# Side-chain preferences of a nanobody against a Bacillales DUF2508 protein

A lone tryptophan marks the binding site on the target, a DUF2508 domain-containing protein from Bacillales. It lies on a largely helical surface where aromatic rings mix with lysines and arginines. The binder is a 123-residue nanobody, numbered sequentially rather than by an antibody scheme. All structures and binding effects described here are computed, not measured.

Target sequence: MFSKRNKLKKEYDARFIRLLEETRSDWHTAQALESHLDDYNLDAIAKRKSLESIHFYLYKEAKRRQVVYKPN

Starting nanobody: QVQLVESGGGLVQPGGSLRLSCAASGFLIRDDAMTWVRQAPGKGPEWIATIISNGDTDYDDSTKGRFTISRDNAKNTLYLQMTSLKPEDTALYYCAKAAYPPFGDDDENYKYRGPGTQVTVSS

Co-folded model of the target and the binder:
Amino acid sequence: MFSKRNKLKKEYDARFIRLLEETRSDWHTAQALESHLDDYNLDAIAKRKSLESIHFYLYKEAKRRQVVYKPN
Amino acid sequence: QVQLVESGGGLVQPGGSLRLSCAASGFLIRDDAMTWVRQAPGKGPEWIATIISNGDTDYDDSTKGRFTISRDNAKNTLYLQMTSLKPEDTALYYCAKAAYPPFGDDDENYKYRGPGTQVTVSS
């Protein structure tokens, strides 16, 4: 019982860290695309803002859950 | 050209208050994430707070409840209201055009930053 709970938390934290990394990567990709466009592109701006908001939410959630994440 | 200029620092006694300002030009702060960072001599940068384009905020635990990030989009200016200041708050404070609270020391988070304003808390 004690061991099962610890395993679930470790698995949950690992999934959370992968999601953080994935959303960070998606945000960087959207930011790079936005910077390469010569025209004012509303779709690119909206996509970047959406991904920024998603990653920001997940970062705050990781802190609240005390997930240990050290990107290297 | 993107430019950020901080002001409002100074010498203050423990328990005191200051409001820092960060005047932005070359972009609209309402469209970006804006961040306050501090750096004491001989230490790495320490993230304080971020406000993103939709107005959502987050704070480092060490200053949470004492410091408040805000902005005035009409003046294109970012603010940090500091209260209950302690000697350990002594640092160079600067703002950055960066979307991302730091999970590590990623240079992209601080690509555009100001020269900073010094805050010294001493009796």
């Amino acid at each position: 019982m004690f061991s099962k709970r610890n395993k679930l938390k470790k698995e949950y934290d690992a999934r959370f860290i992968r999601l953080l990394e994935e959303t960070r990567s998606d945000w960087h990709t959207a930011q790079a695309l936005e910077s390469h466009l010569d025209d004012y592109n509303l779709d690119a701006i909206a996509k970047r803002k959406s991904l920024e908001s998603i990653h920001f939410y997940l970062y705050k959630e990781a802190k609240r859950r005390q997930v240990v994440y050290k990107p290297n | 050209q993107v430019q950020l200029v901080e002001s409002g620092g100074g010498l203050v006694q423990p328990g005191g208050s200051l409001r820092l300002s960060c005047a932005a030009s070359g972009f609209l702060i309402r469209d970006d994430a804006m961040t306050w960072v501090r750096q004491a001599p001989g230490k790495g940068p320490e993230w304080i707070a971020t406000i993103i384009s939709n107005g959502d905020t987050d704070y480092d635990d060490s200053t949470k409840g004492r410091f408040t990030i805000s902005r005035d989009n009409a003046k294109n200016t970012l603010y940090l209201q500091m209260t209950s200041l302690k000697p350990e708050d002594t640092a160079l404070y600067y703002c950055a055009k960066a979307a991302y609270p730091p999970f590590g020391d990623d240079d992209e988070n601080y690509k555009y930053r100001g020269p900073g304003t010094q805050v010294t808390v001493s009796s």

At the start, the binder's CDR1 loop meets target R48 and K49, CDR2 covers target F56 and reaches K60 and K63, and CDR3 rests against target W27, H55, Y59, Y69 and P71. Each mutant is made from, and compared with, the best design so far, called the working design.

(1) D31E makes no appreciable difference to predicted complex formation. Either acid at this CDR1 position forms a salt bridge with target K49 and a backbone hydrogen bond to R48, so the extra methylene seems tolerated, although binder F103 loses its packing against target Y59 and Y69. The edit is not kept.

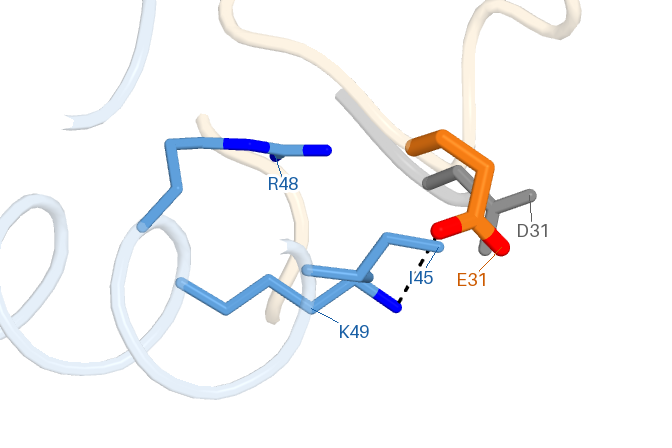
D31E beside target I45, R48 and K49, with the old side chain gray, the new one orange and target residues blue. Here and below, any dashes link polar atoms that lie close in one sampled model; some don't hold up in repeat predictions, and the text doesn't count them.

(2) D56I weakens predicted binding. The CDR2 aspartate lies against target F56 and pairs with K60, whereas the mutant cannot be placed reliably. Isoleucine might suit the ring but cannot form the salt bridge, a plausible reason for the loss.

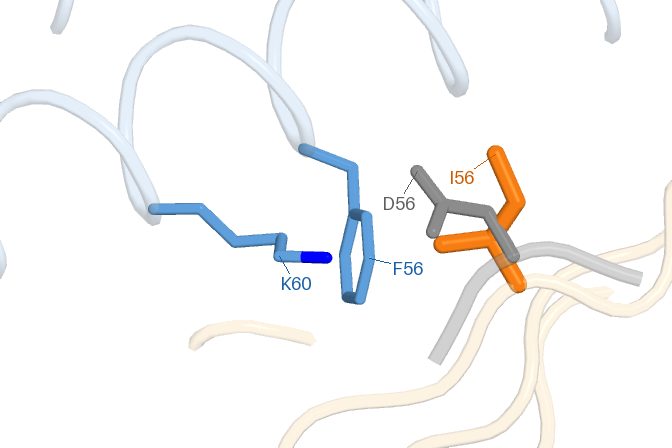
D56I with target F56 and K60.

(3) In the Y100V mutant, the modelled interaction is strengthened. The CDR3 tyrosine touches target W27 and H55, while valine keeps only W27. Binder A33 gains contact with target E52, as binder I52 and F103 leave target S53 and Y59, respectively. A smaller side chain may let the loops settle more comfortably around the tryptophan. This mutant becomes the working design.

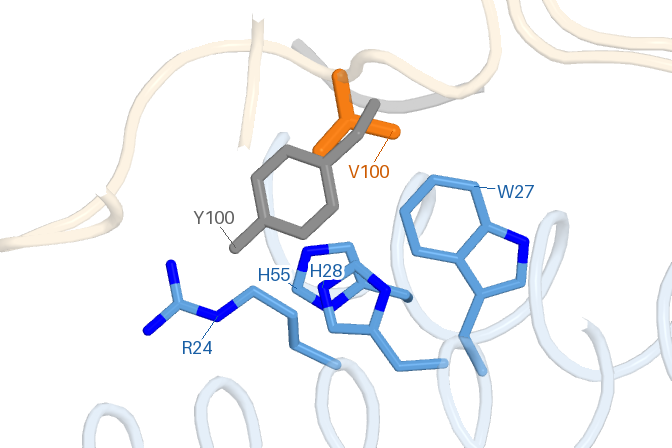
Y100V among target R24, W27, H28 and H55.

(4) Per the model, D56P+G104H probably lowers affinity. Proline keeps the CDR2 contact with target F56 but gives up the K60 salt bridge. In CDR3, histidine reaches target P71 where glycine only grazed Y69, and binder A33 no longer packs against target E52. The lost charge echoes D56I, though either edit could be responsible.

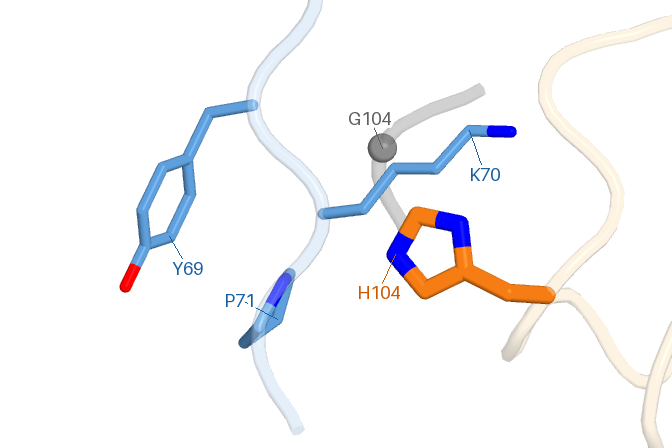
G104H near target Y69, K70 and P71, with the old binder superposed on the new pose.

(5) For D31N+F103Q, the prediction is a large setback, with no dependable binding pose. Asparagine removes the CDR1 charge that paired with target K49. Glutamine puts a polar amide where the CDR3 phenyl ring lay against target I17, L20 and Y69. Both changes could be costly, and their shares cannot be separated.

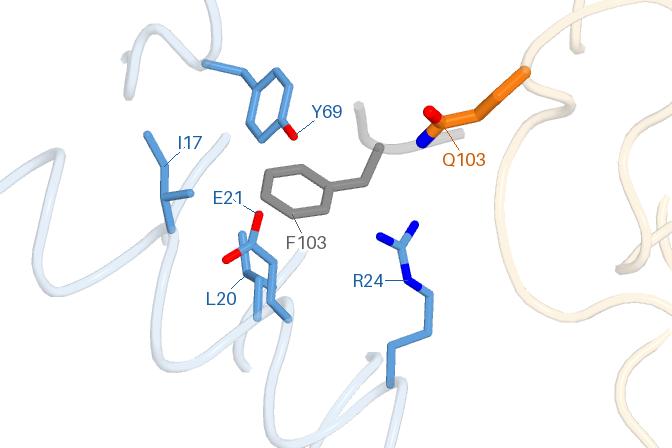
F103Q laid onto the earlier design's pose, with target I17, L20, E21, R24 and Y69.

(6) A33M likely leaves modelled complex formation unaffected. The CDR1 alanine touches target E52 and makes a backbone hydrogen bond to it; methionine spans W27 and E52 without that bond. Binder W47 and F103 also gain contact with target Y59. The added packing brings no clear benefit, and alanine stays.

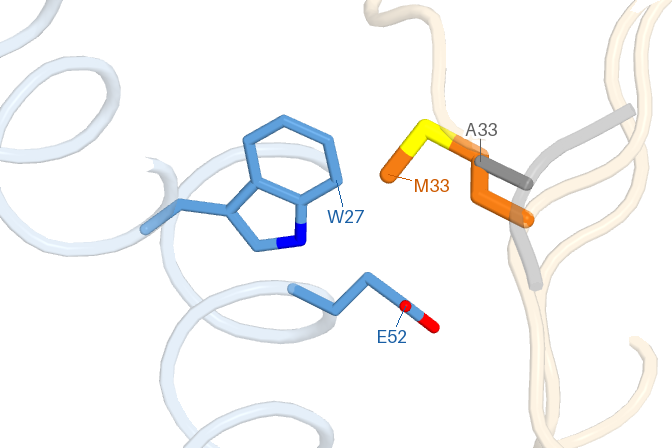
A33M with target W27 and E52.

(7) D31E+A33Y brings a large loss in predicted complex formation. These CDR1 positions had engaged target R48, K49 and E52, but no convincing arrangement now emerges. Because D31E alone was neutral in the starting design, suspicion falls on tyrosine, whose rigid ring may not fit where flexible methionine does.

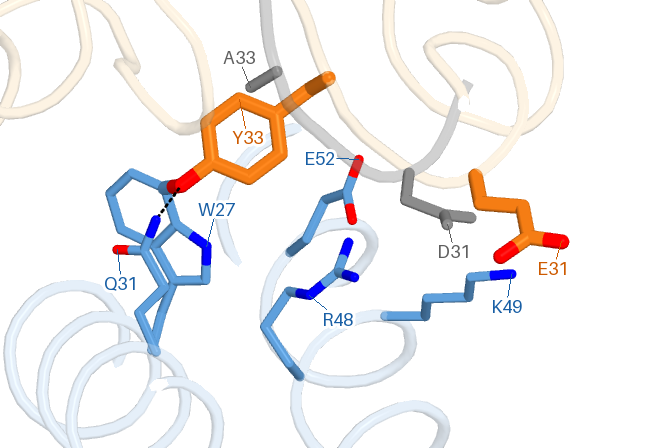
D31E+A33Y with target W27, Q31, R48, K49 and E52.

(8) I52D+D58E greatly weakens computed binding and leaves the pose uncertain. In CDR2, I52 had rested on target E52 and F56, while D58 touched target F56 and K60 and paired with K63. Glutamate preserves the charge at 58, but aspartate at 52 replaces a hydrophobic contact with an acid beside target E52, making it the likelier cause.

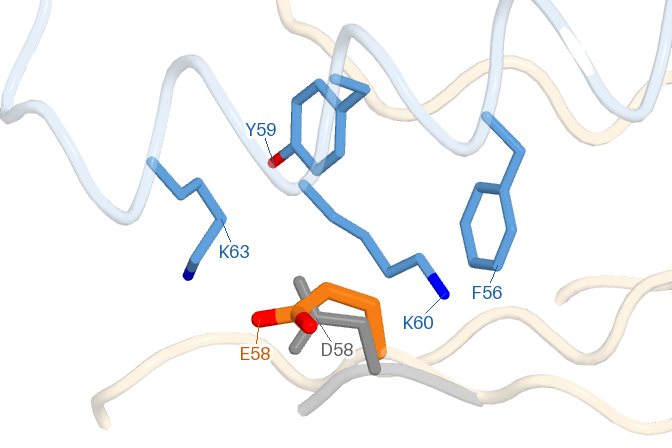
D58E with target F56, Y59, K60 and K63.

(9) In the A98D+V100S mutant, the predicted interaction is strengthened. In CDR3, alanine scarcely reached target W27 and Q31, whereas aspartate packs against Q31 and makes a backbone hydrogen bond to it. Serine retains valine's contact with target W27, adds R24 and hydrogen-bonds to H28. Binder A33 shifts its packing from target E52 to W27, and binder P102 gains a backbone hydrogen bond to target Y59. The new contacts apparently outweigh the approach of binder D32 to the like-charged target E34. Both edits enter the working design and share the credit.

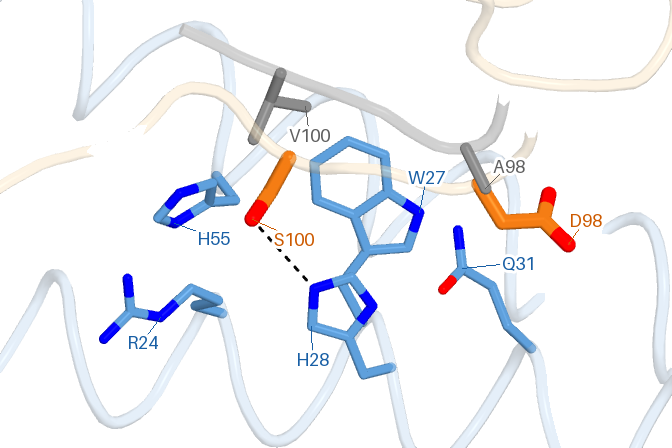
A98D+V100S with target R24, W27, H28, Q31 and H55.

(10) According to the model, S100Y+F103L probably lowers affinity sharply. Tyrosine keeps target W27 but loses serine's R24 contact and H28 hydrogen bond. Leucine holds most of phenylalanine's partners but falls short of target I17, and binder D105 slips off target Y69. Renewed bulk at 100 and shorter reach at 103 may both contribute.

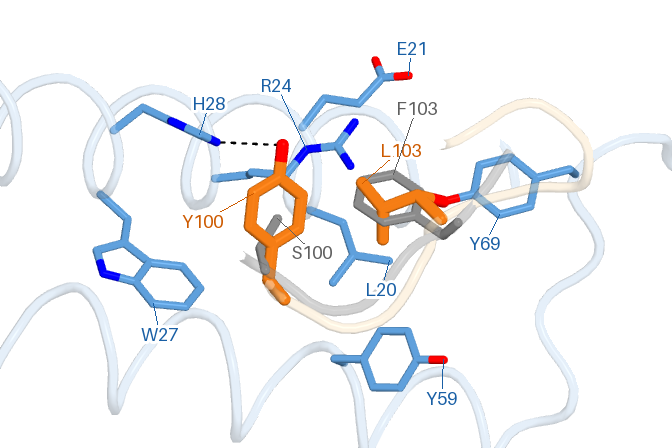
S100Y+F103L with target L20, E21, R24, W27, H28, Y59 and Y69.

(11) I52H+S100W amounts to a major predicted setback, and the binder finds no trustworthy placement. Histidine brings a polar ring to isoleucine's seat on target E52 and F56. Tryptophan may crowd the space that serine occupied beside target R24, W27 and H28. Neither effect is isolated.

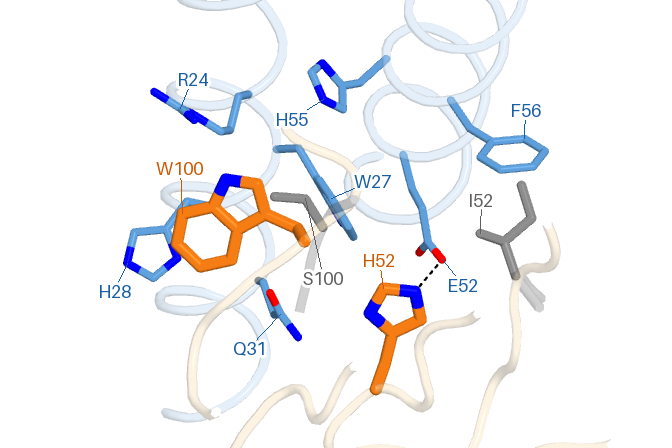
I52H+S100W with target R24, W27, H28, Q31, E52, H55 and F56.

(12) N54S+S100Y is expected to strongly disfavor complex formation. In CDR2, asparagine's hydrogen bond to target S53 gives way to a glancing contact. Tyrosine touches target R24, W27 and H28 but lacks serine's hydrogen bond, and binder D31 loses its salt bridge to target K49. An aromatic residue at 100 again accompanies a loss, although N54S may share the blame.

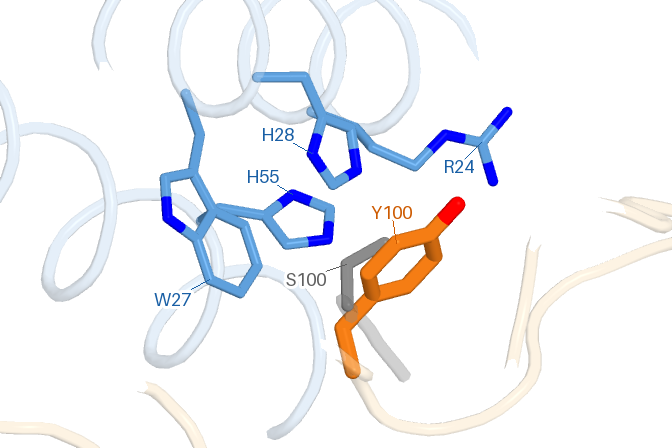
S100Y with target R24, W27, H28 and H55.

(13) D107E produces a loss in computed complex formation. Neither acid at this CDR3 position contacts the target steadily, so direct contacts do not explain the result. The loop may rearrange: binder P101 trades target F56 for R24, W27 and H55, and binder S100 leaves target R24. Binder Y59 also loses its backbone hydrogen bond to target K63.

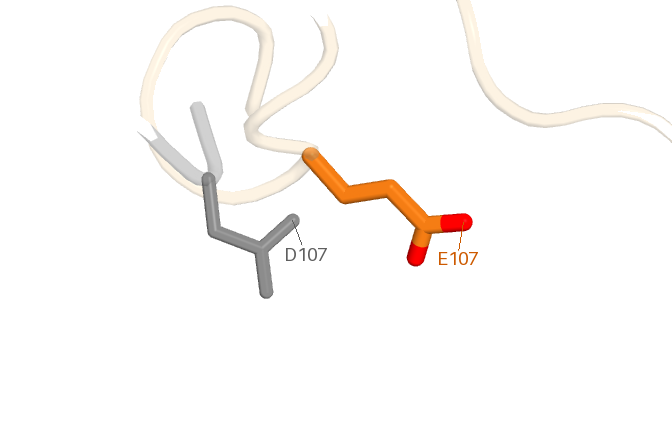
D107E with the old binder superposed on the new pose and no target residue close enough to draw.

(14) T57F has essentially no effect on predicted binding. Both residues at this CDR2 position hydrogen-bond to target K60 through the backbone, which probably makes the side chain secondary. Binder D56 gains packing against that lysine, but the edit is not kept.

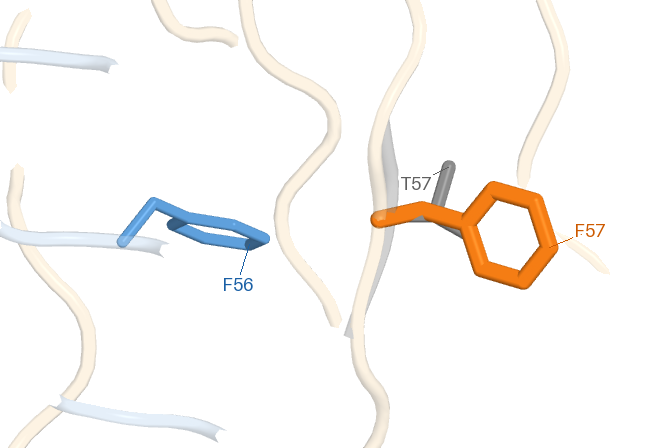
T57F with target F56.

(15) In the A33Y+F103Q mutant, the modelled interaction is greatly weakened, and no pose is credible. Alanine had touched target W27, and phenylalanine had nestled among target I17, L20, E21, R24, Y59 and Y69. Each edit has already appeared in another severe loss, consistent with crowding at 33 and lost hydrophobic packing at 103, but neither is tested alone.

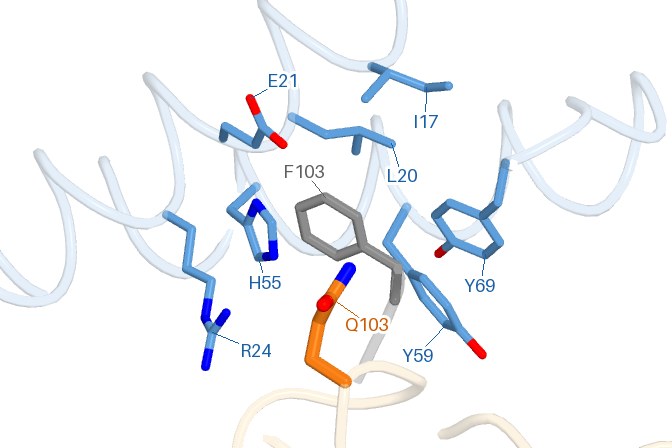
F103Q with target I17, L20, E21, R24, H55, Y59 and Y69.

(16) Per the model, D58E probably does not alter affinity. Glutamate keeps target F56 and the K63 salt bridge, while its other packing moves from target K60 to Y59 and K63. Binder D106 loses target R24, and binder D105 loses target Y69, without evident net cost. The edit is not kept, but its neutrality further implicates I52D in mutant 8.

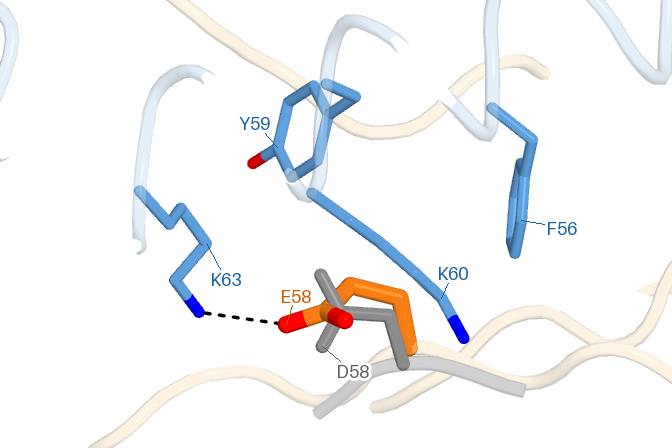
D58E beside target F56, Y59, K60 and K63.

(17) For D105Y+Y110F, the computed result is a large setback. The CDR3 aspartate had touched target Y69 and paired with K70, whereas tyrosine merely brushes P71. Binder position 110 makes no steady contact before or after. Binder D32 also loses its salt bridge to target R48. Lost charge pairing is a reasonable explanation, though Y110F could act indirectly.

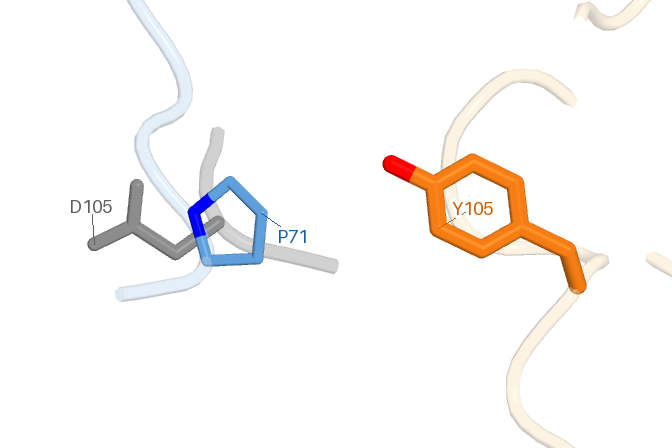
D105Y near target P71, with the old binder superposed on the new pose.

(18) D58Y likely disfavors complex formation in the model. Tyrosine still lies against target F56 and K60 but cannot form the K63 salt bridge, and binder D56 loses contact with target F56. Since glutamate is tolerated here, negative charge seems to matter more than exact length.

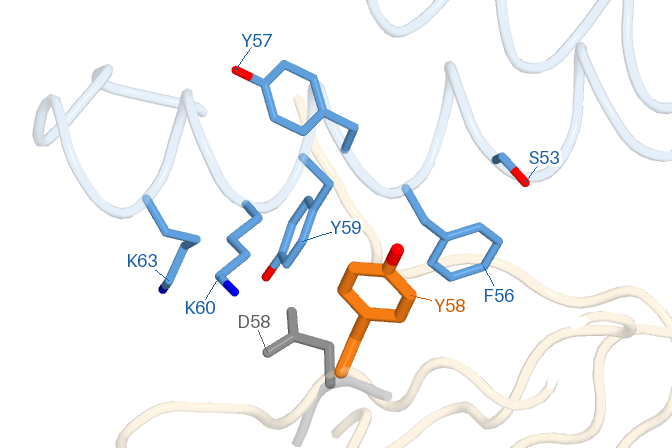
D58Y with target S53, F56, Y57, Y59, K60 and K63.

(19) S100L makes no clear difference to predicted complex formation and is not kept. Leucine retains target R24 and W27 but gives up the H28 hydrogen bond. Among other shifts, binder P101 and D106 gain hydrogen bonds to target R24 and H28, respectively, while binder D98 loses its backbone bond to target Q31. Serine's hydroxyl thus appears dispensable, perhaps because its neighbors compensate.

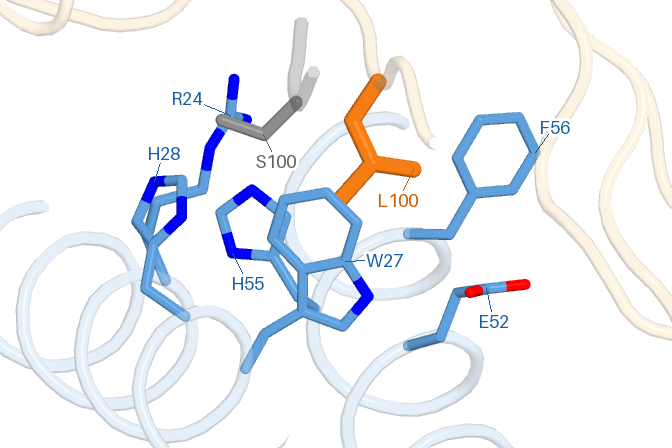
S100L with target R24, W27, H28, E52, H55 and F56.

The best design overall is mutant 9, which differs from the start by A98D+Y100S. It is predicted to bind far better than the starting nanobody, with moderate confidence in its interface.

Final sequence: QVQLVESGGGLVQPGGSLRLSCAASGFLIRDDAMTWVRQAPGKGPEWIATIISNGDTDYDDSTKGRFTISRDNAKNTLYLQMTSLKPEDTALYYCAKDASPPFGDDDENYKYRGPGTQVTVSS

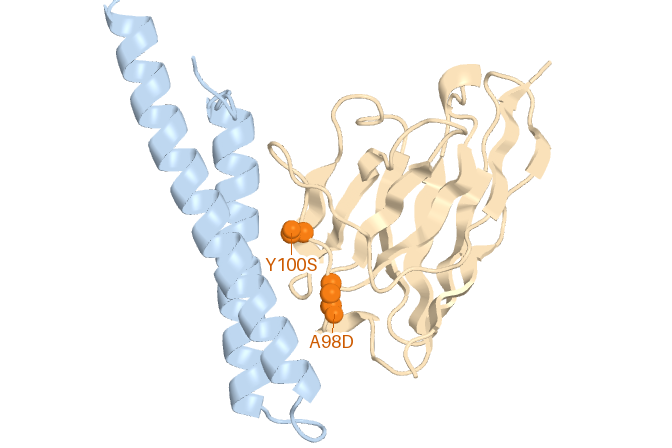
The whole final complex, with the target pale blue, the binder pale orange and side chains that differ from the start as orange spheres.

The predictions favor a binder that meets target W27 with a non-aromatic residue at position 100. Valine improves on tyrosine, and serine or leucine serves about equally alongside binder D98, which contacts target Q31. Hydrophobic packing appears to rest on binder I52 against target F56, and on binder F103 in the patch around target I17, L20 and Y69, although both were changed only in double mutants. Around these, the predictions favor acids facing the target's lysines: binder 31 with K49, 56 with K60, 58 with K63 and 105 with K70. Either acid is acceptable at 31 and 58, as are methionine at 33 and phenylalanine at 57. The changes to avoid are removing those charges, placing a large aromatic ring at 100 and lengthening binder D107, along with, less certainly, tyrosine at 33 and polar residues at 52 or 103.